Side chains at the interface of a flavin reductase minibinder

The target is a flavin reductase family protein from Eubacteriales, possibly a single domain of it. Its binding site combines helices, loops and a little strand, with aromatic side chains set among polar and basic ones.

Target sequence: MFKEINPTEIKDNVFKLISEEWMLISAGDQNKYNMMTASWGFMGEIWGKKCAVAVIRPQRYTLEFVNSHDYFALSFYGSRKDIHRICGSKSGRDVDKTAETGLIPIFDCGTVYFEQARLVIICRKLYVQRLEENCFIDKSCLNWYNDKDYHYMFIGEIEKVLVKDDQ

The starting design, a helical minibinder of 84 residues: GLTKAQEYAVEQSERELEEFEGSPEELEFAVFRVMQVLFNAQDDDTDSDALDEFHEELLEMLESGASAQEVLDAVRRFAARQRQ

Modelled complex:
């Protein structure tokens, strides 16, 4: 069972959350939804709002869902790397990731996350920009990209933070 | 052949694995990291069957308790095959 906390009550180290635990980015509704593994992103504050940033390559199926919905979710599953084995290496175009992972979808706040999460961050989209080649100051960062497949950066206001209360 | 981003991901993976001192779980994590970029950065010319076969090879190696050096050798063999 989830309980709601304020964003400032998140005690996790952001670098460990994103870079080591990894997350699912998810969006959609009961008609259709998708999710993907992400190990890059940000959490912080801009425009007086607590925010999270999701970065999504143009070829990822999940982009269609984040683009077409007002909300997206970031969710964390602790040491469940089995989830990321499937959601990080396969496309929801080709595979029913929900069936393969056993994740149970929860539809809430105009988006989707999964019952197995230990931490869920529900974001309302504020801003999107595709990274542009001429804005890269350190050109070595371009090595992570093919021809023009720069990430879309979605900045979202954190509207709800959910944690498991089964302690 | 590999795309530019896939080549870079392989290169970064090789460096990570050469100095690897982590647990078996952390080694699986390193495998997921390179495979995530290999899948996400493929293009229309990518041999997707070769990617799937490589992924299966790495998963079998991890299940069998492969060392970081053995995984590194597999990454290098895969890259060499793609450059032919």
């Amino acid at each position: 069972m989830f309980k709601e906390i304020n964003p400032t009550e998140i005690k996790d180290n952001v670098f460990k959350l994103i870079s080591e635990e990894w997350m699912l980015i998810s969006a959609g509704d009961q008609n259709k939804y998708n999710m993907m593994t992400a190990s890059w992103g940000f959490m912080g504050e801009i425009w007086g709002k607590k925010c999270a940033v999701a970065v999504i390559r143009p070829q990822r199926y999940t982009l269609e869902f984040v683009n077409s919905h007002d909300y997206f979710a970031l969710s964390f599953y602790g040491s469940r790397k089995d989830i990321h084995r499937i959601c990080g290496s396969k496309s929801g175009r080709d595979v029913d990731k929900t069936a393969e992972t056993g994740l149970i979808p929860i539809f809430d706040c105009g988006t989707v996350y999964f019952e197995q999460a230990r931490l869920v961050i529900i974001c309302r989209k504020l801003y999107v920009q595709r990274l542009e080649e001429n804005c890269f100051i350190d050109k070595s960062c371009l090595n992570w990209y093919n021809d023009k497949d720069y990430h879309y950066m979605f900045i979202g206001e954190i509207e709800k933070v959910l944690v498991k209360d089964d302690q | 052949g590999l795309t530019k981003a896939q080549e870079y991901a392989v290169e970064q993976s090789e460096r990570e694995l050469e100095e690897f001192e982590g647990s078996p779980e952390e080694l699986e994590f390193a495998v997921f990291r390179v495979m995530q970029v290999l899948f996400n950065a493929q293009d229309d010319d990518t041999d997707s069957d070769a990617l799937d076969e490589f992924h299966e090879e790495l998963l079998e190696m991890l299940e069998s308790g492969a060392s970081a050096q053995e995984v590194l050798d597999a990454v290098r063999r895969f890259a060499a095959r793609q450059r032919q």

The binder's first helix lies against target N143, W144, Y145 and N146. Its second helix runs past target E20, W22 and K81 toward S89 and R60, and its third meets target R85. All structures and outcomes here are computed predictions, and real binding may differ.

1. What happens with A9->I, in the binder's first helix? The modelled interaction gets much weaker. Binder A9 only grazes target W144, yet with isoleucine the binder can no longer be placed reliably. A bulky, beta-branched side chain may crowd this spot or suit the helix less well than alanine. The starting design remains the running best.

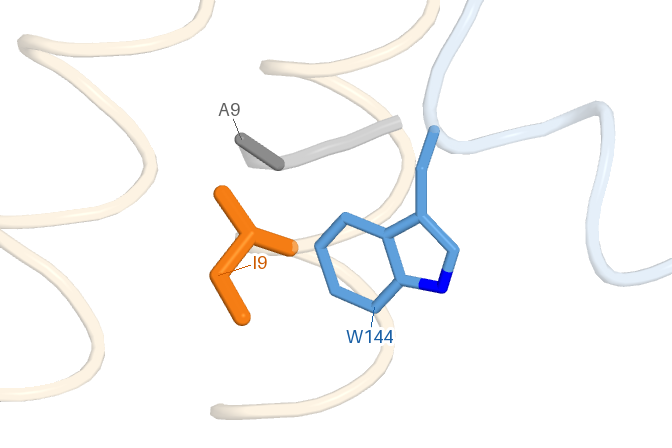
Binder change A9->I beside target W144, with the old side chain in gray, the new one in orange and the target in blue. Dashes in these pictures mark polar contacts in a single prediction; the description keeps to bonds found in a majority of the models.

2. How does the binder respond to K4->I, near the beginning of that helix? The change is computed to be strongly unfavorable and is dropped. Binder K4 lightly brushes target L142, N143, Y145 and N146, and the mutant has no dependable pose. Such faint contacts explain little, though a long, charged side chain may suit this edge better than a branched hydrophobic one.

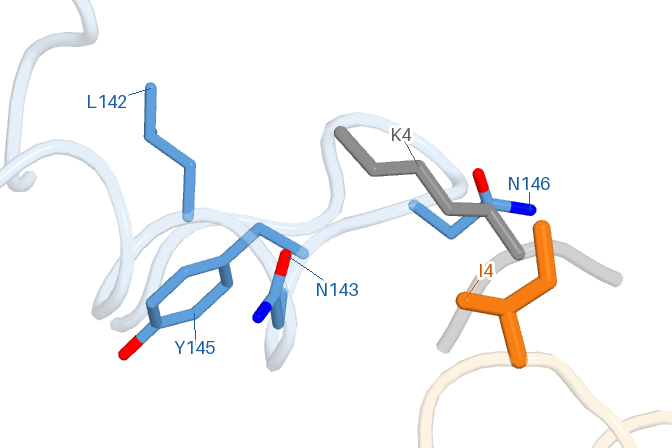
Binder change K4->I with target L142, N143, Y145 and N146.

3. What about F32->N with R33->I, in the second helix? Together they are expected to hurt badly, and neither is kept. Binder F32 rests against target W22 and K81, while binder R33 just reaches W22. The mutant's placement is uncertain. Losing a phenyl ring beside a tryptophan is a plausible cause, but the pair does not let us assign blame.

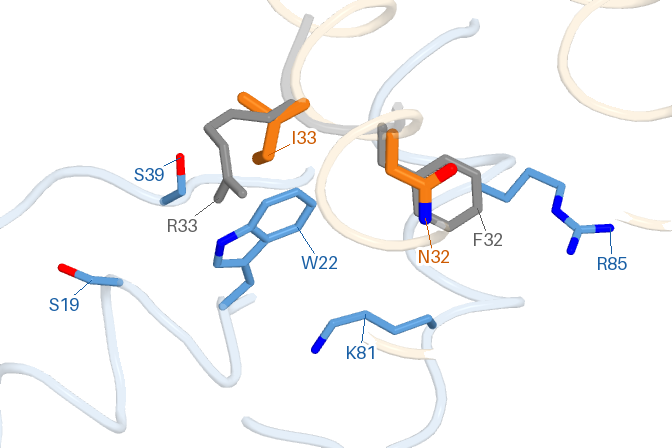
Binder changes F32->N and R33->I, laid onto the earlier design's pose, with target W22, K81 and their neighbors.

4. Suppose we make Y8->F in the first helix: which way does it go? The modelled interaction gets weaker, so tyrosine stays. Binder Y8 lies against target N143 and W144, whereas the mutant yields no trustworthy pose. Only a hydroxyl has gone, which suggests that a polar tip suits this location, although no specific hydrogen bond accounts for it.

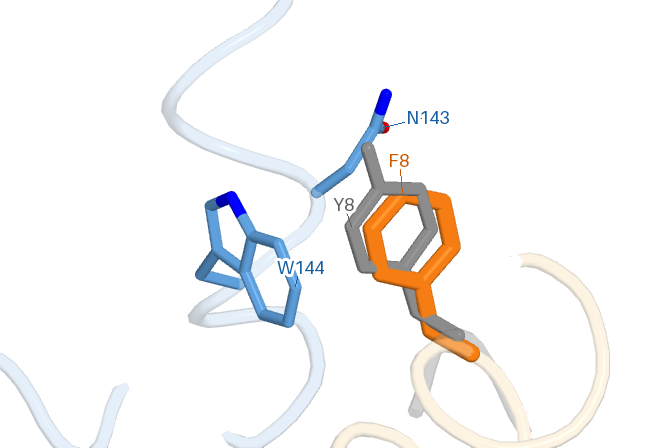
Binder change Y8->F with target N143 and W144.

5. What would you expect from R33->L in the second helix and H55->S in the third? This mutant is computed to be highly unfavorable and is set aside. Binder R33 skims target W22, and binder H55 skims target R85. Afterward there is no reliable complex to inspect, and those marginal contacts do not explain so large a loss.

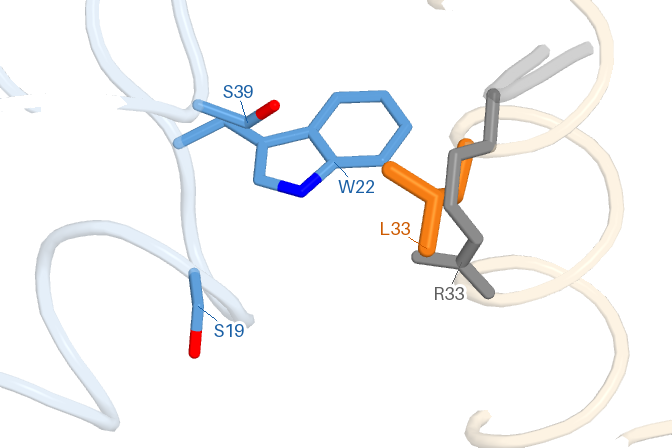
Binder change R33->L with target S19, W22 and S39.

6. How does A5->G in the first helix fare alongside F29->I in the second? The modelled interaction gets much stronger, making this mutant the running best. Binder G5 gives up alanine's packing against target W144 and Y145 but keeps the backbone hydrogen bond to N146. Binder I29 meets target E20, as phenylalanine did. Elsewhere, binder Q36 gains a hydrogen bond to target S39, and binder N40 gains packing against target W40 and a backbone hydrogen bond to R57. Smaller side chains may let the second helix settle differently, though this pair alone cannot tell us which change matters.

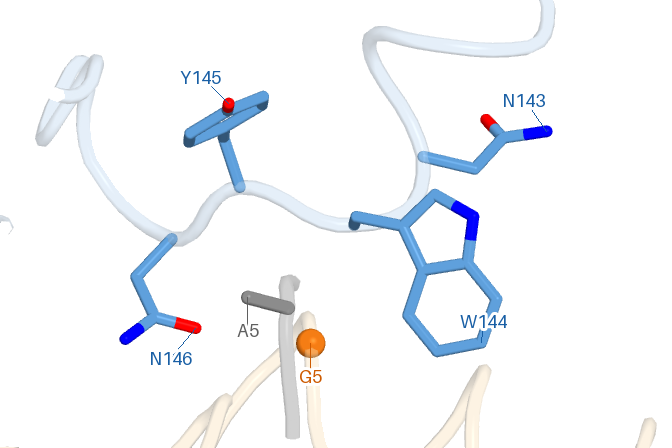
Binder change A5->G with target N143, W144, Y145 and N146.

7. What does F39->W do, late in the second helix? It is expected to help, and it joins the running best. Going in, binder F39 contacts target W22, T37 and G88. Tryptophan instead lies along target H84, R85, G88 and S89, with a backbone hydrogen bond to R60. Binder E56 also gains a salt bridge to target R85, while binder D52 loses its packing there. The broader ring seems to cover this target helix more fully.

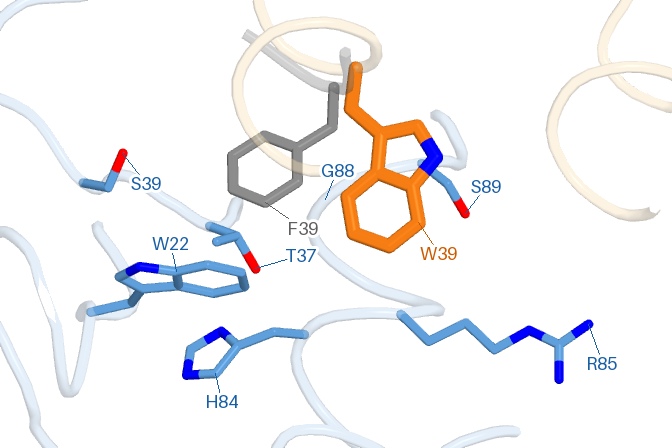
Binder change F39->W with target W22, T37, H84, R85, G88 and S89.

8. Where do Q42->E, in the loop after the second helix, and E56->R, in the third, take us? The pair is computed to be very unfavorable and is discarded. Binder Q42 has a backbone hydrogen bond to target R60 and bonds to the backbone of S89, but E42 merely brushes target Q59 and R60. Binder R56 still touches target R85, with like charges replacing the salt bridge. Binder W39 also loses its contact with R85, and binder N40 its backbone bond to R60. Repulsion and lost hydrogen bonding could each contribute.

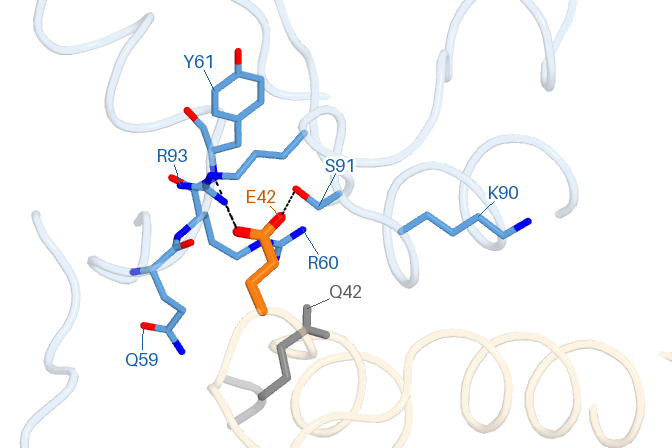
Binder change Q42->E, with the old binder laid onto the new pose, near target Q59, R60 and K90.

9. What follows from Y8->I in the first helix plus D52->R in the third? A far weaker modelled interaction, so the running best stands. Binder Y8 sits against target N143 and W144, and binder D52 is just within reach of target R85. The mutant cannot be positioned with confidence. Removing the ring or bringing a positive charge near R85 might be responsible.

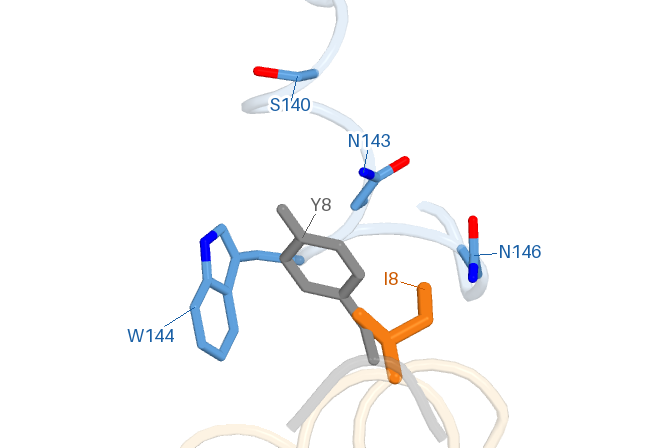
Binder change Y8->I with target S140, N143, W144 and N146.

10. Does Q36->L, in the second helix, help or hurt? It is expected to hurt and is not kept. Binder Q36 touches target W22 and S39 and hydrogen bonds to the latter. Leucine reaches target W22 and T37, but its side chain cannot hydrogen bond, and binder W39 and Q42 lose their backbone bonds to target R60. A shorter, wholly nonpolar side chain appears to fit this partly polar patch less well.

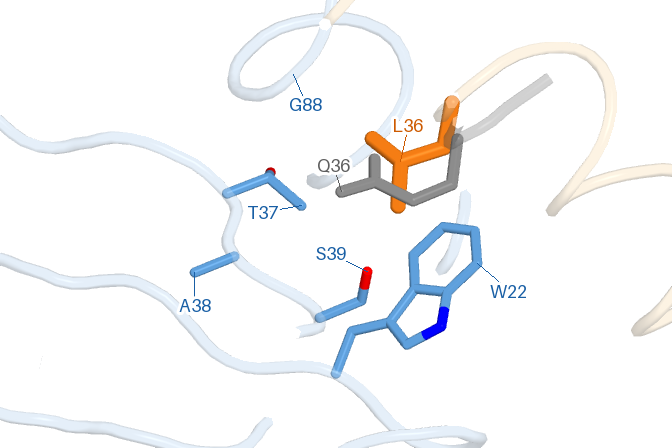
Binder change Q36->L with target W22, T37 and S39.

11. And R33->K, a turn earlier in that helix? The change is computed to be unfavorable, so arginine stays. Binder R33 makes glancing contact with target W22, and lysine does the same with target S19 and W22. Since the charge is preserved, arginine's flat guanidinium group may matter, but the contacts offer no clear explanation.

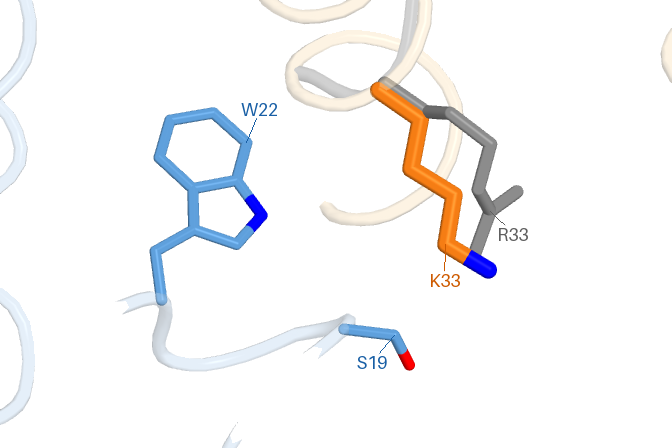
Binder change R33->K with target S19 and W22.

12. What comes of G5->A, in the first helix? The modelled interaction gets much weaker, and glycine is retained. Binder A5 regains packing against target W144 and Y145 and keeps its backbone bond to N146, to which binder K4 now bonds as well. However, binder W39 and Q42 lose their backbone bonds to target R60. This mutant isolates the value of glycine: a methyl group adds local contact, apparently at the cost of the fit farther away.

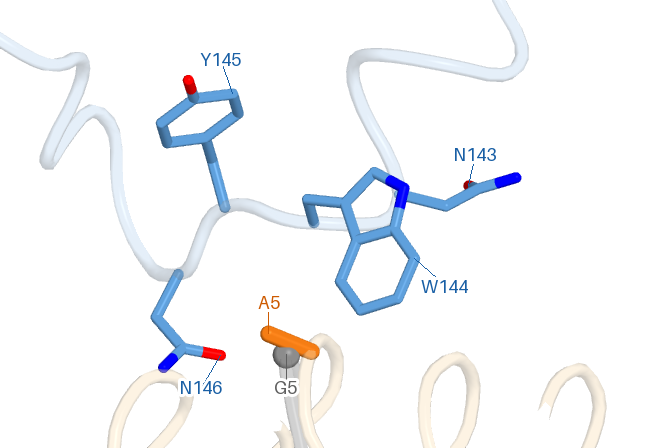
Binder change G5->A with target N143, W144, Y145 and N146.

13. How does Q36->R play out in the second helix? It is computed to be favorable and enters the running best. Binder R36 keeps glutamine's packing against target W22 and S39 and extends it to T37. The hydrogen bond to S39 disappears, as does the backbone bond between binder W39 and target R60. Arginine's long chain and polar end may cover this patch well enough to outweigh those losses.

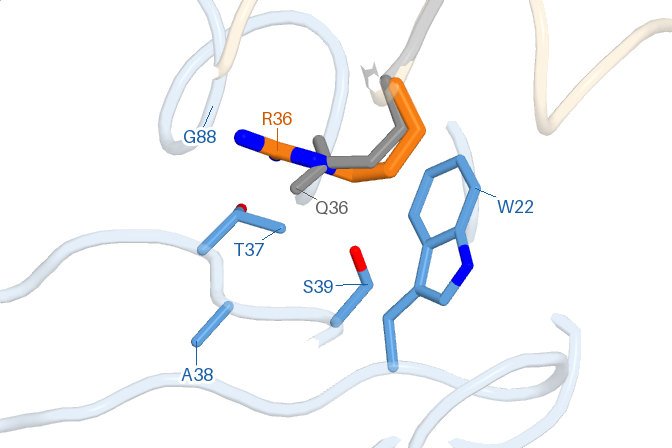
Binder change Q36->R with target W22, T37 and S39.

14. What if the same position takes R36->N? That is expected to hurt greatly, and arginine stays. Binder N36 touches target W22 and hydrogen bonds to S39, but lacks arginine's packing against T37 and S39. Binder N40 loses a hydrogen bond to target R57, and the backbone bond of binder Q42 moves from target R60 to Q59. Reach seems to count for more here than a bond to S39.

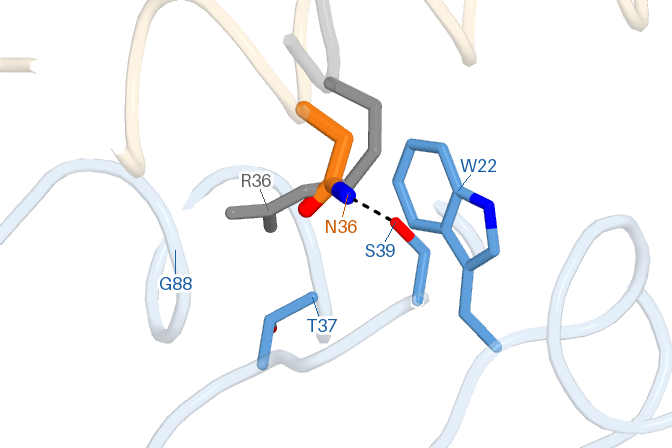
Binder change R36->N with target W22, T37, S39 and G88.

15. What do you predict for K4->V with G5->W, in the first helix? The pair is computed to be strongly unfavorable and goes no further. Binder K4 grazes target N143, Y145 and N146, and binder G5 has its backbone bond to N146. No credible pose emerges for the mutant. Tryptophan probably crowds a spot where even alanine is costly, though losing lysine could also contribute.

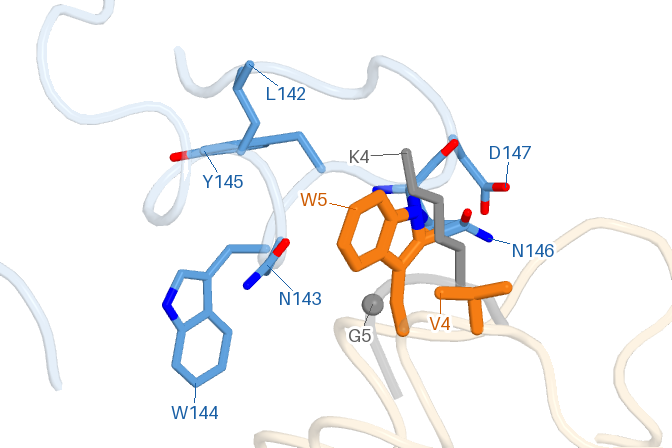
Binder changes K4->V and G5->W with target L142 through D147.

16. How about R36->G in the second helix and D43->G in the following loop? The modelled interaction gets far weaker, and both are dropped. Binder G36 scarcely meets target W22 and S39 and no longer reaches T37, while binder position 43 stays at the fringe of target Q59 and N146. Binder W39 picks up target W22 and T37, and binder N40 picks up target W40, but binder Q42 loses its bond to target S89 and binder E56 its salt bridge to target R85. Lost packing and added flexibility are both possible causes.

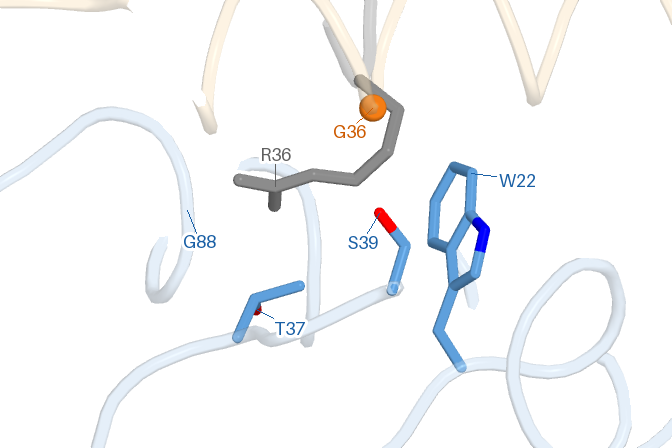
Binder change R36->G with target W22, T37, S39 and G88.

17. What is the effect of K4->S, in the first helix? It is expected to hurt severely, leaving the running best as it is. Binder K4 has only light contact with target N143, Y145 and N146, yet the mutant's pose is unreliable. Since isoleucine also fares poorly, lysine's length or charge may matter in a way the contacts do not reveal.

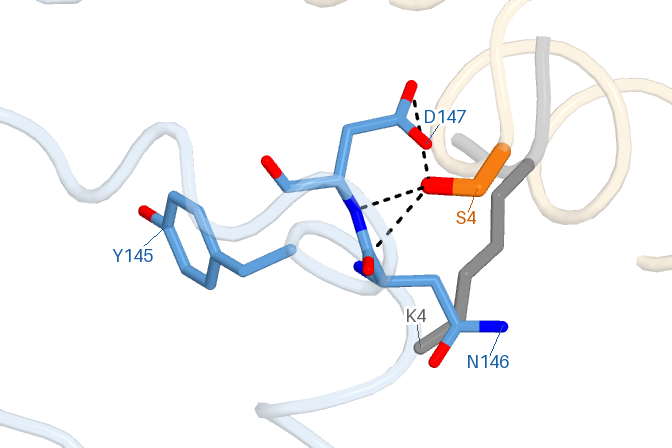
Binder change K4->S with target Y145, N146 and D147.

The best design overall carries A5->G, F29->I, Q36->R and F39->W. Its interface is confidently predicted, and its modelled interaction is much stronger than that of the starting design.

Its sequence: GLTKGQEYAVEQSERELEEFEGSPEELEIAVFRVMRVLWNAQDDDTDSDALDEFHEELLEMLESGASAQEVLDAVRRFAARQRQ

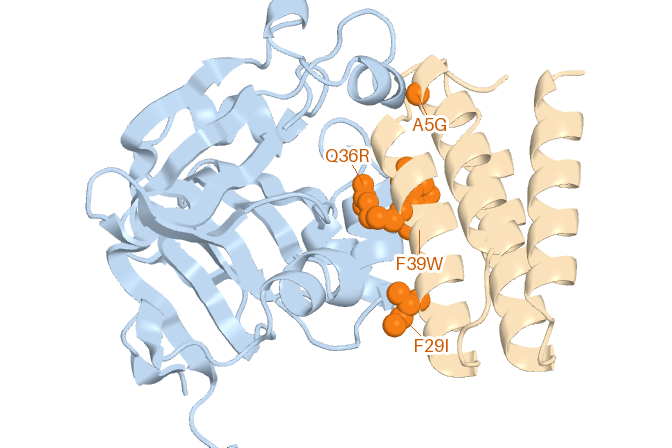
The whole final complex, with the target in pale blue, the binder in pale orange and side chains that differ from the start as orange spheres.

So what does this target want from a binder? Along target N143 to N146, the predictions favor binder K4, glycine at 5, tyrosine at 8 and a small alanine at 9, with binder T3, Q12, V37 and A41 supplying further contacts. Around target W22, T37 and S39, they favor a long arginine at binder position 36, with binder F32 and R33 retained nearby. Against target R85, G88 and S89, they prefer a broad tryptophan at binder position 39.

The polar side of the modelled interface rests on binder N40 and Q42, which hydrogen bond to target R57, R60 and S89, and on binder D52, H55 and E56, which offer target R85 salt bridges and hydrogen bonding. The predictions argue against added bulk at binder positions 5 and 9, short or wholly nonpolar side chains at 36, and assuming that lightly touching residues such as binder K4 and R33 are free to vary. Positive charge facing target R85 also looks worth avoiding, though that evidence comes only from paired changes.